# Antibody Fv design against a Nocardioides CdiI immunity protein

A lone tryptophan on a helix stands out among the aromatic and acidic residues of this binding site. The target is a CdiI immunity protein domain-containing protein from Nocardioides, and the binder is an antibody Fv. None of these binders has been made or tested: structures and binding effects alike are computed.

Target sequence: MTAASEAEWPALWHLMGAYLHQDFDAFGTIDENIDLFVVDSPDLAPALPSEIDRALRALPTEAALEAFVDDLGCQVRAPDNLTYREWLTRIADRVRAATA

Starting design: VH: DVQLQESGPSLVKPSQTLSLTCSVTGDSISDREWSWIRKFPGNRLEYMGYVLNDRFTFYNPSLKSRISITRDTSKNQYYLDLNSVTTEDTATYYCANASGVYWGQGTLVTVSA VL: DIVLTQSPATLSVTPGNSVSLSCRASQSVLNRLHWYQQKSHESPRLLIKFASESLSGIPSRFSGSGSGTDFTLSINSVETEDFGMYFCQQRYTISSTFGGGTKLEIK

In silico complex, binder last:
């Protein structure tokens, strides 16, 4: 089982723990918080899509992805109409576009 | 119903450390963002920084290494330490939650010889 | 840092008249601009979040508008209880900033 750690997953660790916490909606929607992460973290944000791709390869089930995201410190769930795989893919695409 | 209350000294001498406590009731401080803001004479507000869980803090660059914001979840309190104060740090200090809906009443700290 | 410039610095008004307070940002903050009221000897009170969203319990005479760099707080038919300081705050960047304030006073 892939373990969440800052050393192994620095961009995901920061996004999930510092931006997707219980008070995220004080700063906007989930997507707007991801955008804040990109603005605030120019040294980390470019690596986020590759970290997501790696996690999706290493974790084949929804249960494993959910547990991994929880271990990263995320306090929000994937939107009702998305699996965790789909949600993480959307996040990667959004950040990739913002850092191109 | 969330309530915040600042406590600490009202007078601090230059070069000393200003230390304040924010006591939070009505909610747990765990996994939430908690801020310090100060208001100078002349009505200028300055966002000082926040603490979020045991892993993340933010400090206003204008305060550099002088500021530390910490917490104690067992007491449901968070703290401000501001080192090497000068008379320019005289202000009313507020604690506040992430959304800005809940503020403490504020505490005036005067820095004077 | 994002500079928020509030104007006018002081606004004198007779109760019953309507006023508009301006906050201008040095760069776009999207809709991430918030308005506070602070009366003498009180803590700041959040009135409007995200440029135009009123908080529960805020009188309907307060409204906010704008996006990007230009923001307005409107007070329709000012009441005597409305006098005090008004501040805008941006939370677009992690290093949040406040405007210099507008003092609303009785004419």
């Amino acid at each position: 089982m892939t373990a969440a750690s800052e050393a192994e997953w620095p961009a995901l660790w920061h996004l999930m723990g510092a931006y997707l916490h219980q008070d995220f909606d004080a700063f906007g929607t989930i997507d707007e918080n991801i955008d804040l992460f990109v603005v605030d973290s120019p040294d980390l944000a470019p690596a986020l899509p590759s970290e997501i791709d790696r996690a999706l390869r290493a974790l084949p089930t929804e249960a494993a992805l959910e547990a991994f995201v929880d271990d990263l410190g995320c306090q929000v769930r994937a939107p009702d109409n998305l699996t965790y795989r789909e949600w993480l893919t959307r996040i990667a695409d959004r950040v990739r576009a913002a850092t191109a | 119903d969330v309530q915040l209350q600042e406590s600490g000294p009202s007078l601090v001498k230059p070069s000393q450390t200003l230390s304040l406590t924010c006591s939070v009731t009505g909610d747990s401080i765990s996994d939430r963002e908690w801020s310090w803001i100060r208001k100078f004479p002349g009505n200028r507000l300055e966002y000082m920084g926040y603490v979020l869980n045991d892993r993340f803090t933010f400090y206003n660059p204008s305060l550099k290494s002088r500021i530390s914001i910490t917490r104690d979840t067992s007491k449901n309190q968070y703290y401000l330490d501001l080192n090497s104060v000068t008379t320019e740090d005289t202000a009313t200090y507020y604690c506040a939650n992430a959304s800005g809906v809940y503020w403490g009443q504020g505490t005036l700290v005067t820095v004077s010889a | 840092d994002i500079v928020l410039t509030q104007s006018p610095a002081t606004l004198s008004v007779t109760p019953g008249n309507s006023v508009s307070l301006s906050c201008r940002a040095s760069q776009s903050v999207l809709n991430r601009l918030h308005w506070y009221q602070q009366k003498s000897h009180e803590s700041p009170r959040l009135l409007i979040k995200f440029a135009s969203e009123s908080l529960s319990g805020i009188p309907s005479r307060f409204s906010g508008s704008g996006s990007g760099t230009d923001f307005t707080l409107s007070i329709n038919s000012v009441e005597t209880e409305d006098f005090g300081m008004y501040f805008c705050q941006q939370r677009y960047t992690i290093s949040s900033t406040f405007g210099g304030g507008t003092k609303l006073e009785i004419k």

Numbering runs sequentially along each chain and follows no antibody scheme. Binder residues carry VH or VL, and all others belong to the target. Each mutant is built on and compared with the template, the best design so far.

In the starting model, CDR-H2 lies against the target's Trp13 helix, while CDR-H1 and CDR-H3 meet Asp23 and Phe27. The VL loops reach from Phe27 to Asp40.

## CDR-H3 and the VL rim

In the VH S99W mutant, the binder's predicted hold on the target is much weaker. VH Ser99 only grazes target Ala26, and with tryptophan there the model finds no reliable binding arrangement. A large indole probably cannot fit where the small serine sits. The starting design remains the template.

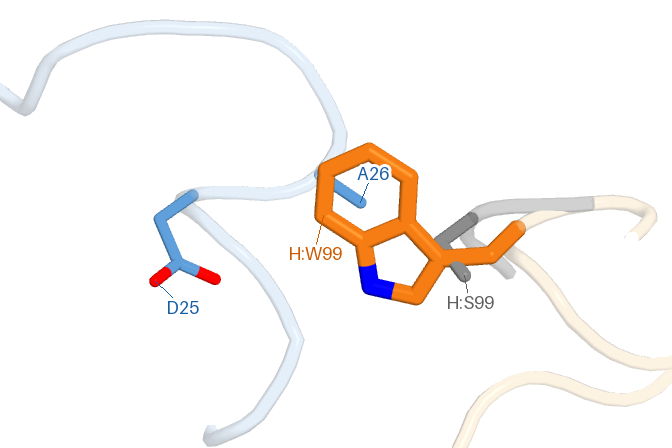
VH S99W beside target Asp25 and Ala26, with the old side chain in gray, the new one in orange and target residues in blue. Only one of the repeated predictions is pictured each time, with dashes for its possible hydrogen bonds; the description keeps to bonds found in a majority of the models.

Under VL L30D and VL T93S, the computed affinity moves upward. VL position 30 makes no lasting target contact as either leucine or aspartate, and VL Ser93 brushes Asp40 as the threonine does. Elsewhere, VL Arg91 gains a hydrogen bond to the backbone of target Ala26. The benefit may come from a small adjustment of the loops, though neither mutation can be credited alone. Both enter the template.

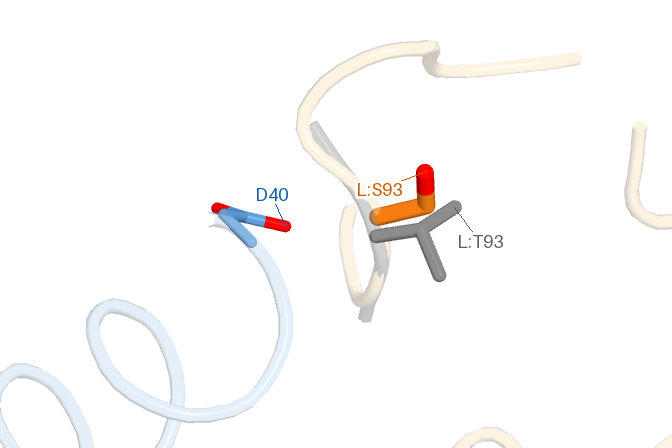
VL T93S next to target Asp40.

## CDR-H2 and the VL contacts at Phe27 and Asp40

Incorporating VH D31T, VH R55K and VL F50D is expected to reduce affinity sharply, and the mutant is set aside. In the template, VH Asp31 rests against Gln75, VH Arg55 lies on Trp13 and hydrogen bonds to the Leu72 backbone, and VL Phe50 covers Phe27 and Gly28. The mutant cannot be placed with confidence. Putting a carboxylate against Phe27 on an acidic target is one plausible cost, and losing arginine's flat guanidinium group is another.

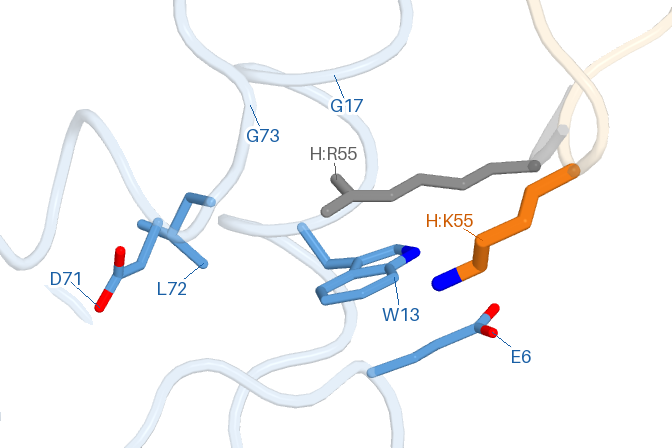
VH R55K laid onto the template's pose, near target Trp13, Asp71, Leu72 and Gly73.

According to the structural model, VH F56V with VL I94L greatly decreases binding to the target. VH Phe56 spans Trp13, His14, Gly17 and Ala18, where the small glycine and alanine leave room for a ring to lie against the helix. VL Ile94 touches Asp40 and hydrogen bonds to it through its own backbone. No dependable complex emerges for the mutant. Valine may cover too little of the helix, although the leucine could also contribute. Neither is kept.

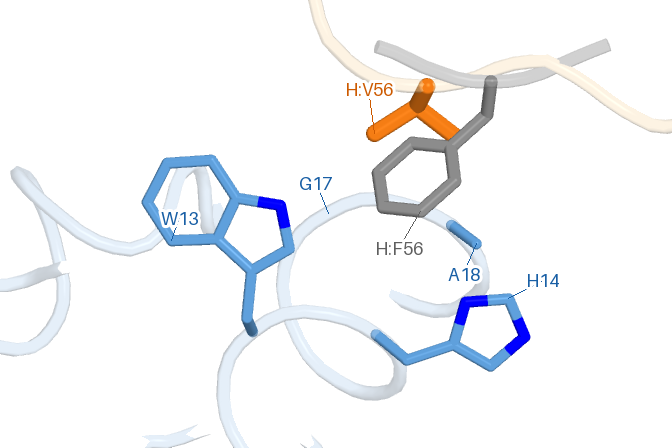
VH F56V facing target Trp13, His14, Gly17 and Ala18.

## The edges of CDR-H3, CDR-L1 and CDR-L3

In the VH G100F mutant, the modelled hold on the target is stronger. Neither glycine nor phenylalanine makes steady contact with the target here. VH Ala98 also loses its contact with Phe27, and VL Arg91 its hydrogen bond to Ala26, so the contacts do not explain the gain. VH Phe100 joins the template.

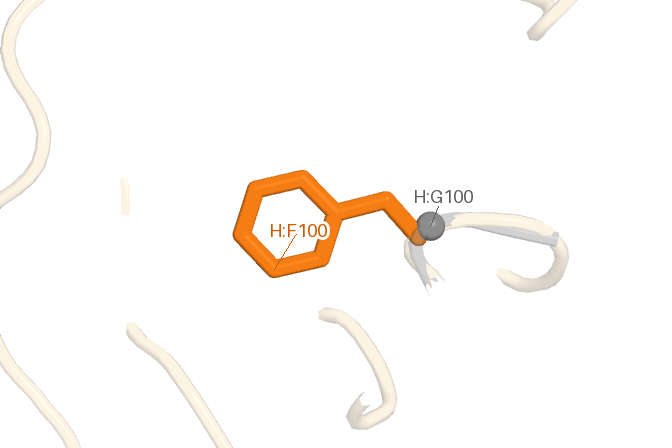
VH G100F, with no target residue close enough to be drawn.

Under VL N31K and VL Y92G, predicted affinity rises. VL position 31 has no steady target contact before or after, and VL Gly92, like the tyrosine, only skims Leu36 and Val39. VL Phe50 loses its contact with Gly28. Nothing in these contacts accounts for the improvement, but the tyrosine ring appears dispensable. Both mutations are carried forward.

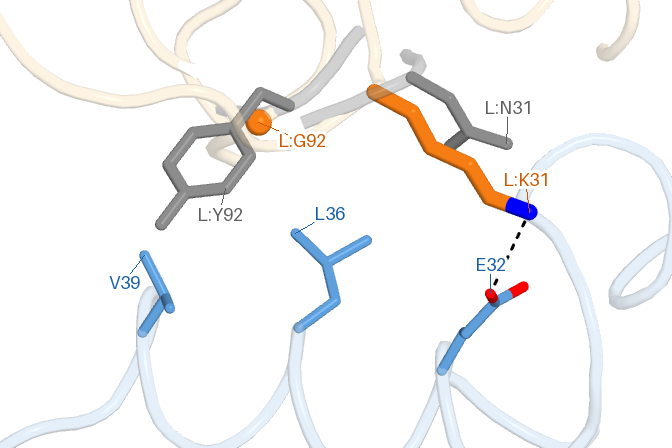
VL Y92G and VL N31K with target Glu32, Leu36 and Val39.

## The Trp13 helix and the surface from Phe27 to Asp40

Incorporating VH F56M and VL R91Q is predicted to reduce affinity severely. In the template, VH Phe56 covers the Trp13 helix and VL Arg91 leans on Phe27, whereas the mutant has no trustworthy placement. Methionine is hydrophobic but lacks a flat, rigid face, and glutamine is shorter than arginine, so packing may suffer at either site. The template stays as it is.

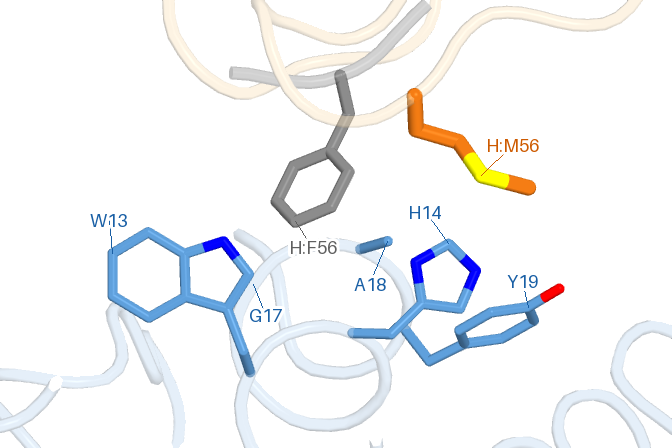
VH F56M beside target Trp13, His14, Gly17, Ala18 and Tyr19.

According to the model, VH F56L with VL F50M strongly decreases binding, and the pair is dropped. These mutations take one ring off the Trp13 helix and another off Phe27, leaving the binder's position uncertain. Both replacements are nonpolar, which suggests that hydrophobicity alone is not enough at one or both positions.

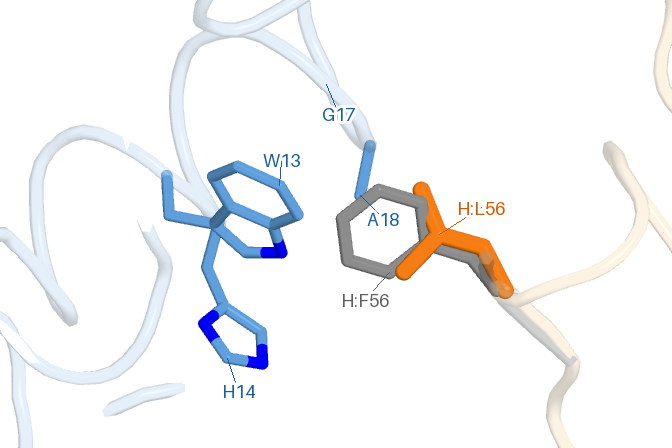
VH F56L overlaid on the template's pose, with target Trp13, His14, Gly17 and Ala18.

In the mutant carrying VH L52N, VH F56S and VL F50N, the computed hold is far weaker. The template sets VH Leu52 against Ala18 and His21, VH Phe56 along the Trp13 helix, and VL Phe50 against Phe27. With all three made polar, no convincing complex forms in the model. Asparagine and serine probably bury these surfaces poorly and cost more to strip of water. None is retained.

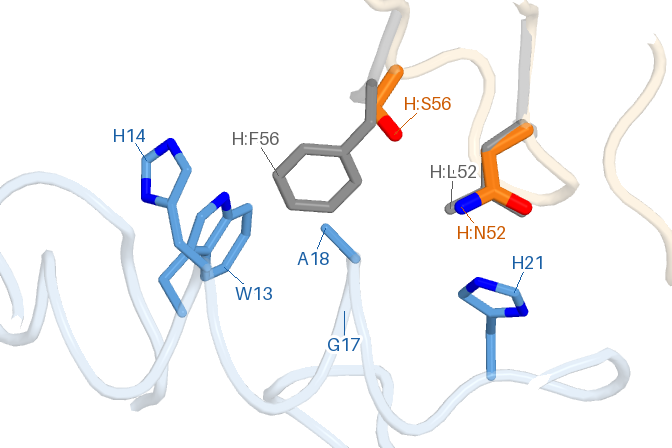
VH F56S and VH L52N laid onto the template's pose, near target Trp13, His14, Gly17, Ala18 and His21.

Under VH E33A and VH F56L, expected affinity moves steeply downward, so the template stands. VH Glu33 hydrogen bonds to Asp23 through its backbone and lies against Phe27. Alanine could in principle keep that bond but offers less packing surface, and the mutant's structure is too uncertain to check. The leucine at VH position 56 is shared with an earlier poor mutant, which casts suspicion on it without isolating it.

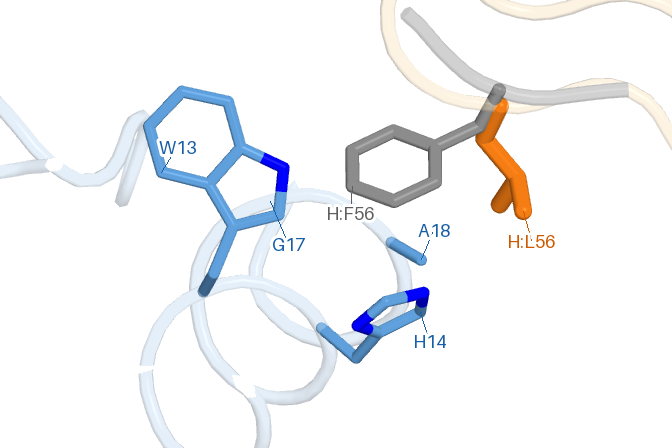
VH F56L placed on the template's pose, opposite target Trp13, His14, Gly17 and Ala18.

Incorporating VH R55K, VH F56R and VL I94T is predicted to cut affinity heavily. The two VH mutations alter the residues that cover Trp13, while the VL mutation shrinks the side chain against Asp40. The model settles on no clear binding mode. Arginine has a flat end, but its charge may be a poor match for the patch over Gly17 and Ala18. All three mutations are discarded.

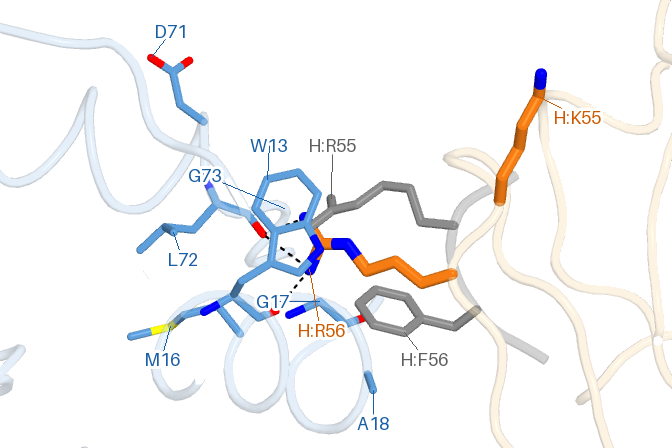
VH F56R and VH R55K near target Trp13, Gly17, Ala18 and Leu72.

## CDR-H1 at Asp23 and the VL loops at Glu32 and Leu36

According to the structural model, combining VH R32D, VH N53T and VL I94Q greatly decreases binding. In the template, VH Arg32 lies against Gln22 and Asp23 and forms a salt bridge with the latter, VH Asn53 just reaches Gly17, and VL Ile94 meets Asp40. The mutant yields no reliable contacts to compare. A likely cause is the charge reversal, which would turn attraction to Asp23 into repulsion. The template is unchanged.

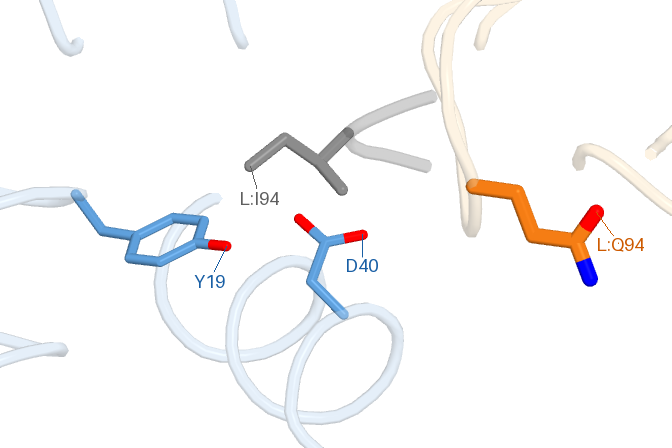
VL I94Q laid onto the template's pose, with target Tyr19 and Asp40.

In the VH E33D, VL G92F and VL S93T mutant, the predicted hold is much weaker, and nothing is carried forward. VL Gly92 and VL Ser93 make only glancing contacts around Leu36, Val39 and Asp40, whereas VH Glu33 engages Asp23 and Phe27. The mutant's placement is unresolved. Aspartate may hold its charge awkwardly near Asp23 while offering less surface to Phe27, but the VL mutations cannot be ruled out.

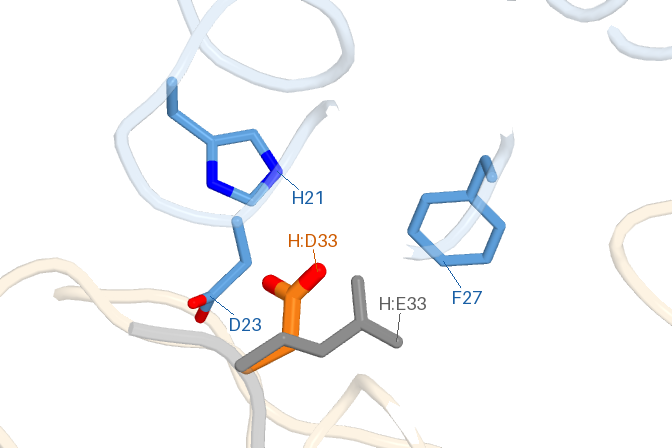
VH E33D among target His21, Asp23 and Phe27.

Under VH E33L, VL R32K and VL G92F, the modelled affinity moves upward. VH Leu33 keeps the backbone hydrogen bond to Asp23 and packs against Asp23 and Phe24 instead of Phe27. VL Lys32 keeps the arginine's hydrogen bond to the Phe27 backbone. It gives up a hydrogen bond to target Glu32 and contact with Leu36, but lies against Phe27 and Glu32 and forms a salt bridge with that glutamate. VL Phe92 only brushes Leu36.

Elsewhere, VH Asp31 gains hydrogen bonds to His21, and VH Tyr50 meets Phe24. VH Asp31 stops packing on Gln75 and VH Arg32 on Gln22, while VL Ile94 loses its backbone bond to Asp40. Removing a negative charge beside Asp23 plausibly helps, though no single mutation is isolated. All three enter the template, so VL Phe92 is at least tolerated in this combination.

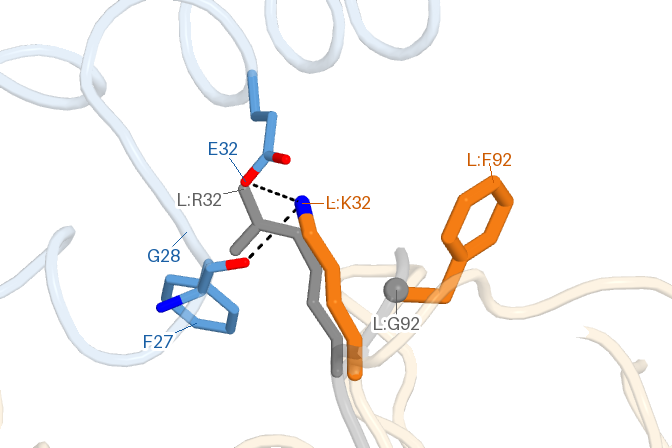
VL R32K and VL G92F near target Phe27, Gly28 and Glu32, with the old binder laid onto the new pose.

## The Trp13 helix and target Glu32

Incorporating VH F56W and VL K32H is expected to reduce affinity by a wide margin. VH Trp56 still touches His14 and Ala18 but no longer Trp13 or Gly17, and VH Arg55 loses its hydrogen bonds to the Trp13 and Leu72 backbones. The larger ring may displace the loop. VL His32 keeps the bond to the Phe27 backbone but loses the packing and the salt bridge, while VL Asp30 now sits near the like charge of target Glu32. Neither mutation is kept.

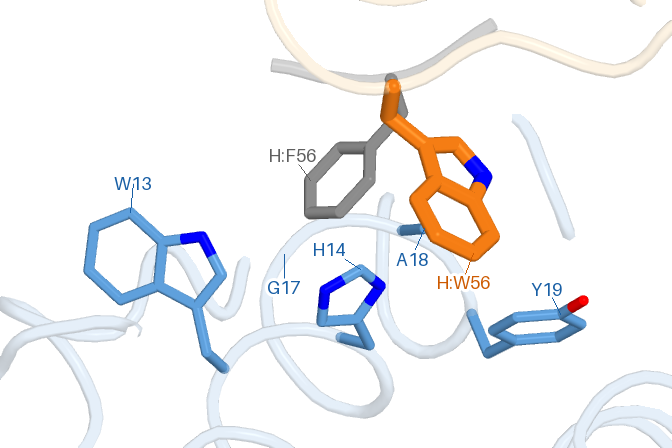
VH F56W against target Trp13, His14, Gly17, Ala18 and Tyr19.

## The whole interface

The best design carries VH E33L and G100F, together with VL L30D, N31K, R32K, Y92F and T93S. It is predicted to bind far better than the starting design, and its interface is modelled with confidence.

Final design: VH: DVQLQESGPSLVKPSQTLSLTCSVTGDSISDRLWSWIRKFPGNRLEYMGYVLNDRFTFYNPSLKSRISITRDTSKNQYYLDLNSVTTEDTATYYCANASFVYWGQGTLVTVSA VL: DIVLTQSPATLSVTPGNSVSLSCRASQSVDKKLHWYQQKSHESPRLLIKFASESLSGIPSRFSGSGSGTDFTLSINSVETEDFGMYFCQQRFSISSTFGGGTKLEIK

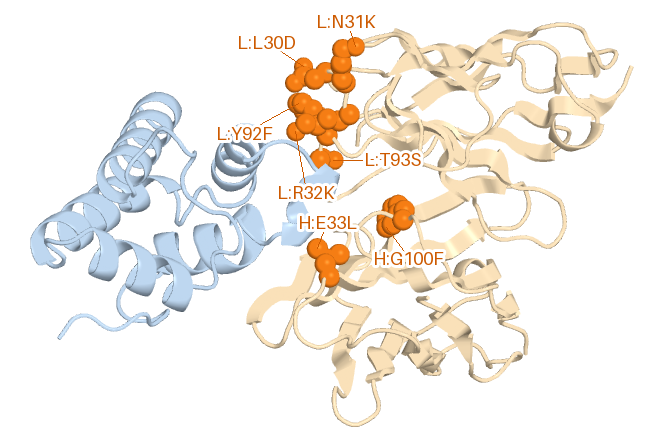
The final complex, with the target in pale blue, the binder in pale orange and side chains that differ from the start as orange spheres.

On the Trp13 helix, the predictions favor a phenyl ring at VH position 56, flanked by hydrophobic VH Leu52 and by VH Arg55 bonding to the target backbone. Every mutant that replaces VH Phe56, whether with a nonpolar chain, a polar or charged group or a larger ring, fares far worse, although each also carries other mutations.

Around Phe24 and Phe27, they favor broad packing surfaces, supplied by VH Leu33, VH Tyr50, VL Phe50, VL Ile94 and the long side chain of VL Arg91. The target's acids are best met by long, positive side chains, with VH Arg32 at Asp23 and VL Lys32 at Glu32. VH Asp31 adds hydrogen bonds to His21 and Gln75.

Peripheral positions such as VH 100 and VL 30, 31 and 92 leave room for change. The predictions argue against tryptophan at VH position 99 and, less directly, against acidic side chains facing Asp23, histidine at VL position 32, and any loss of VH Phe56 or VL Phe50.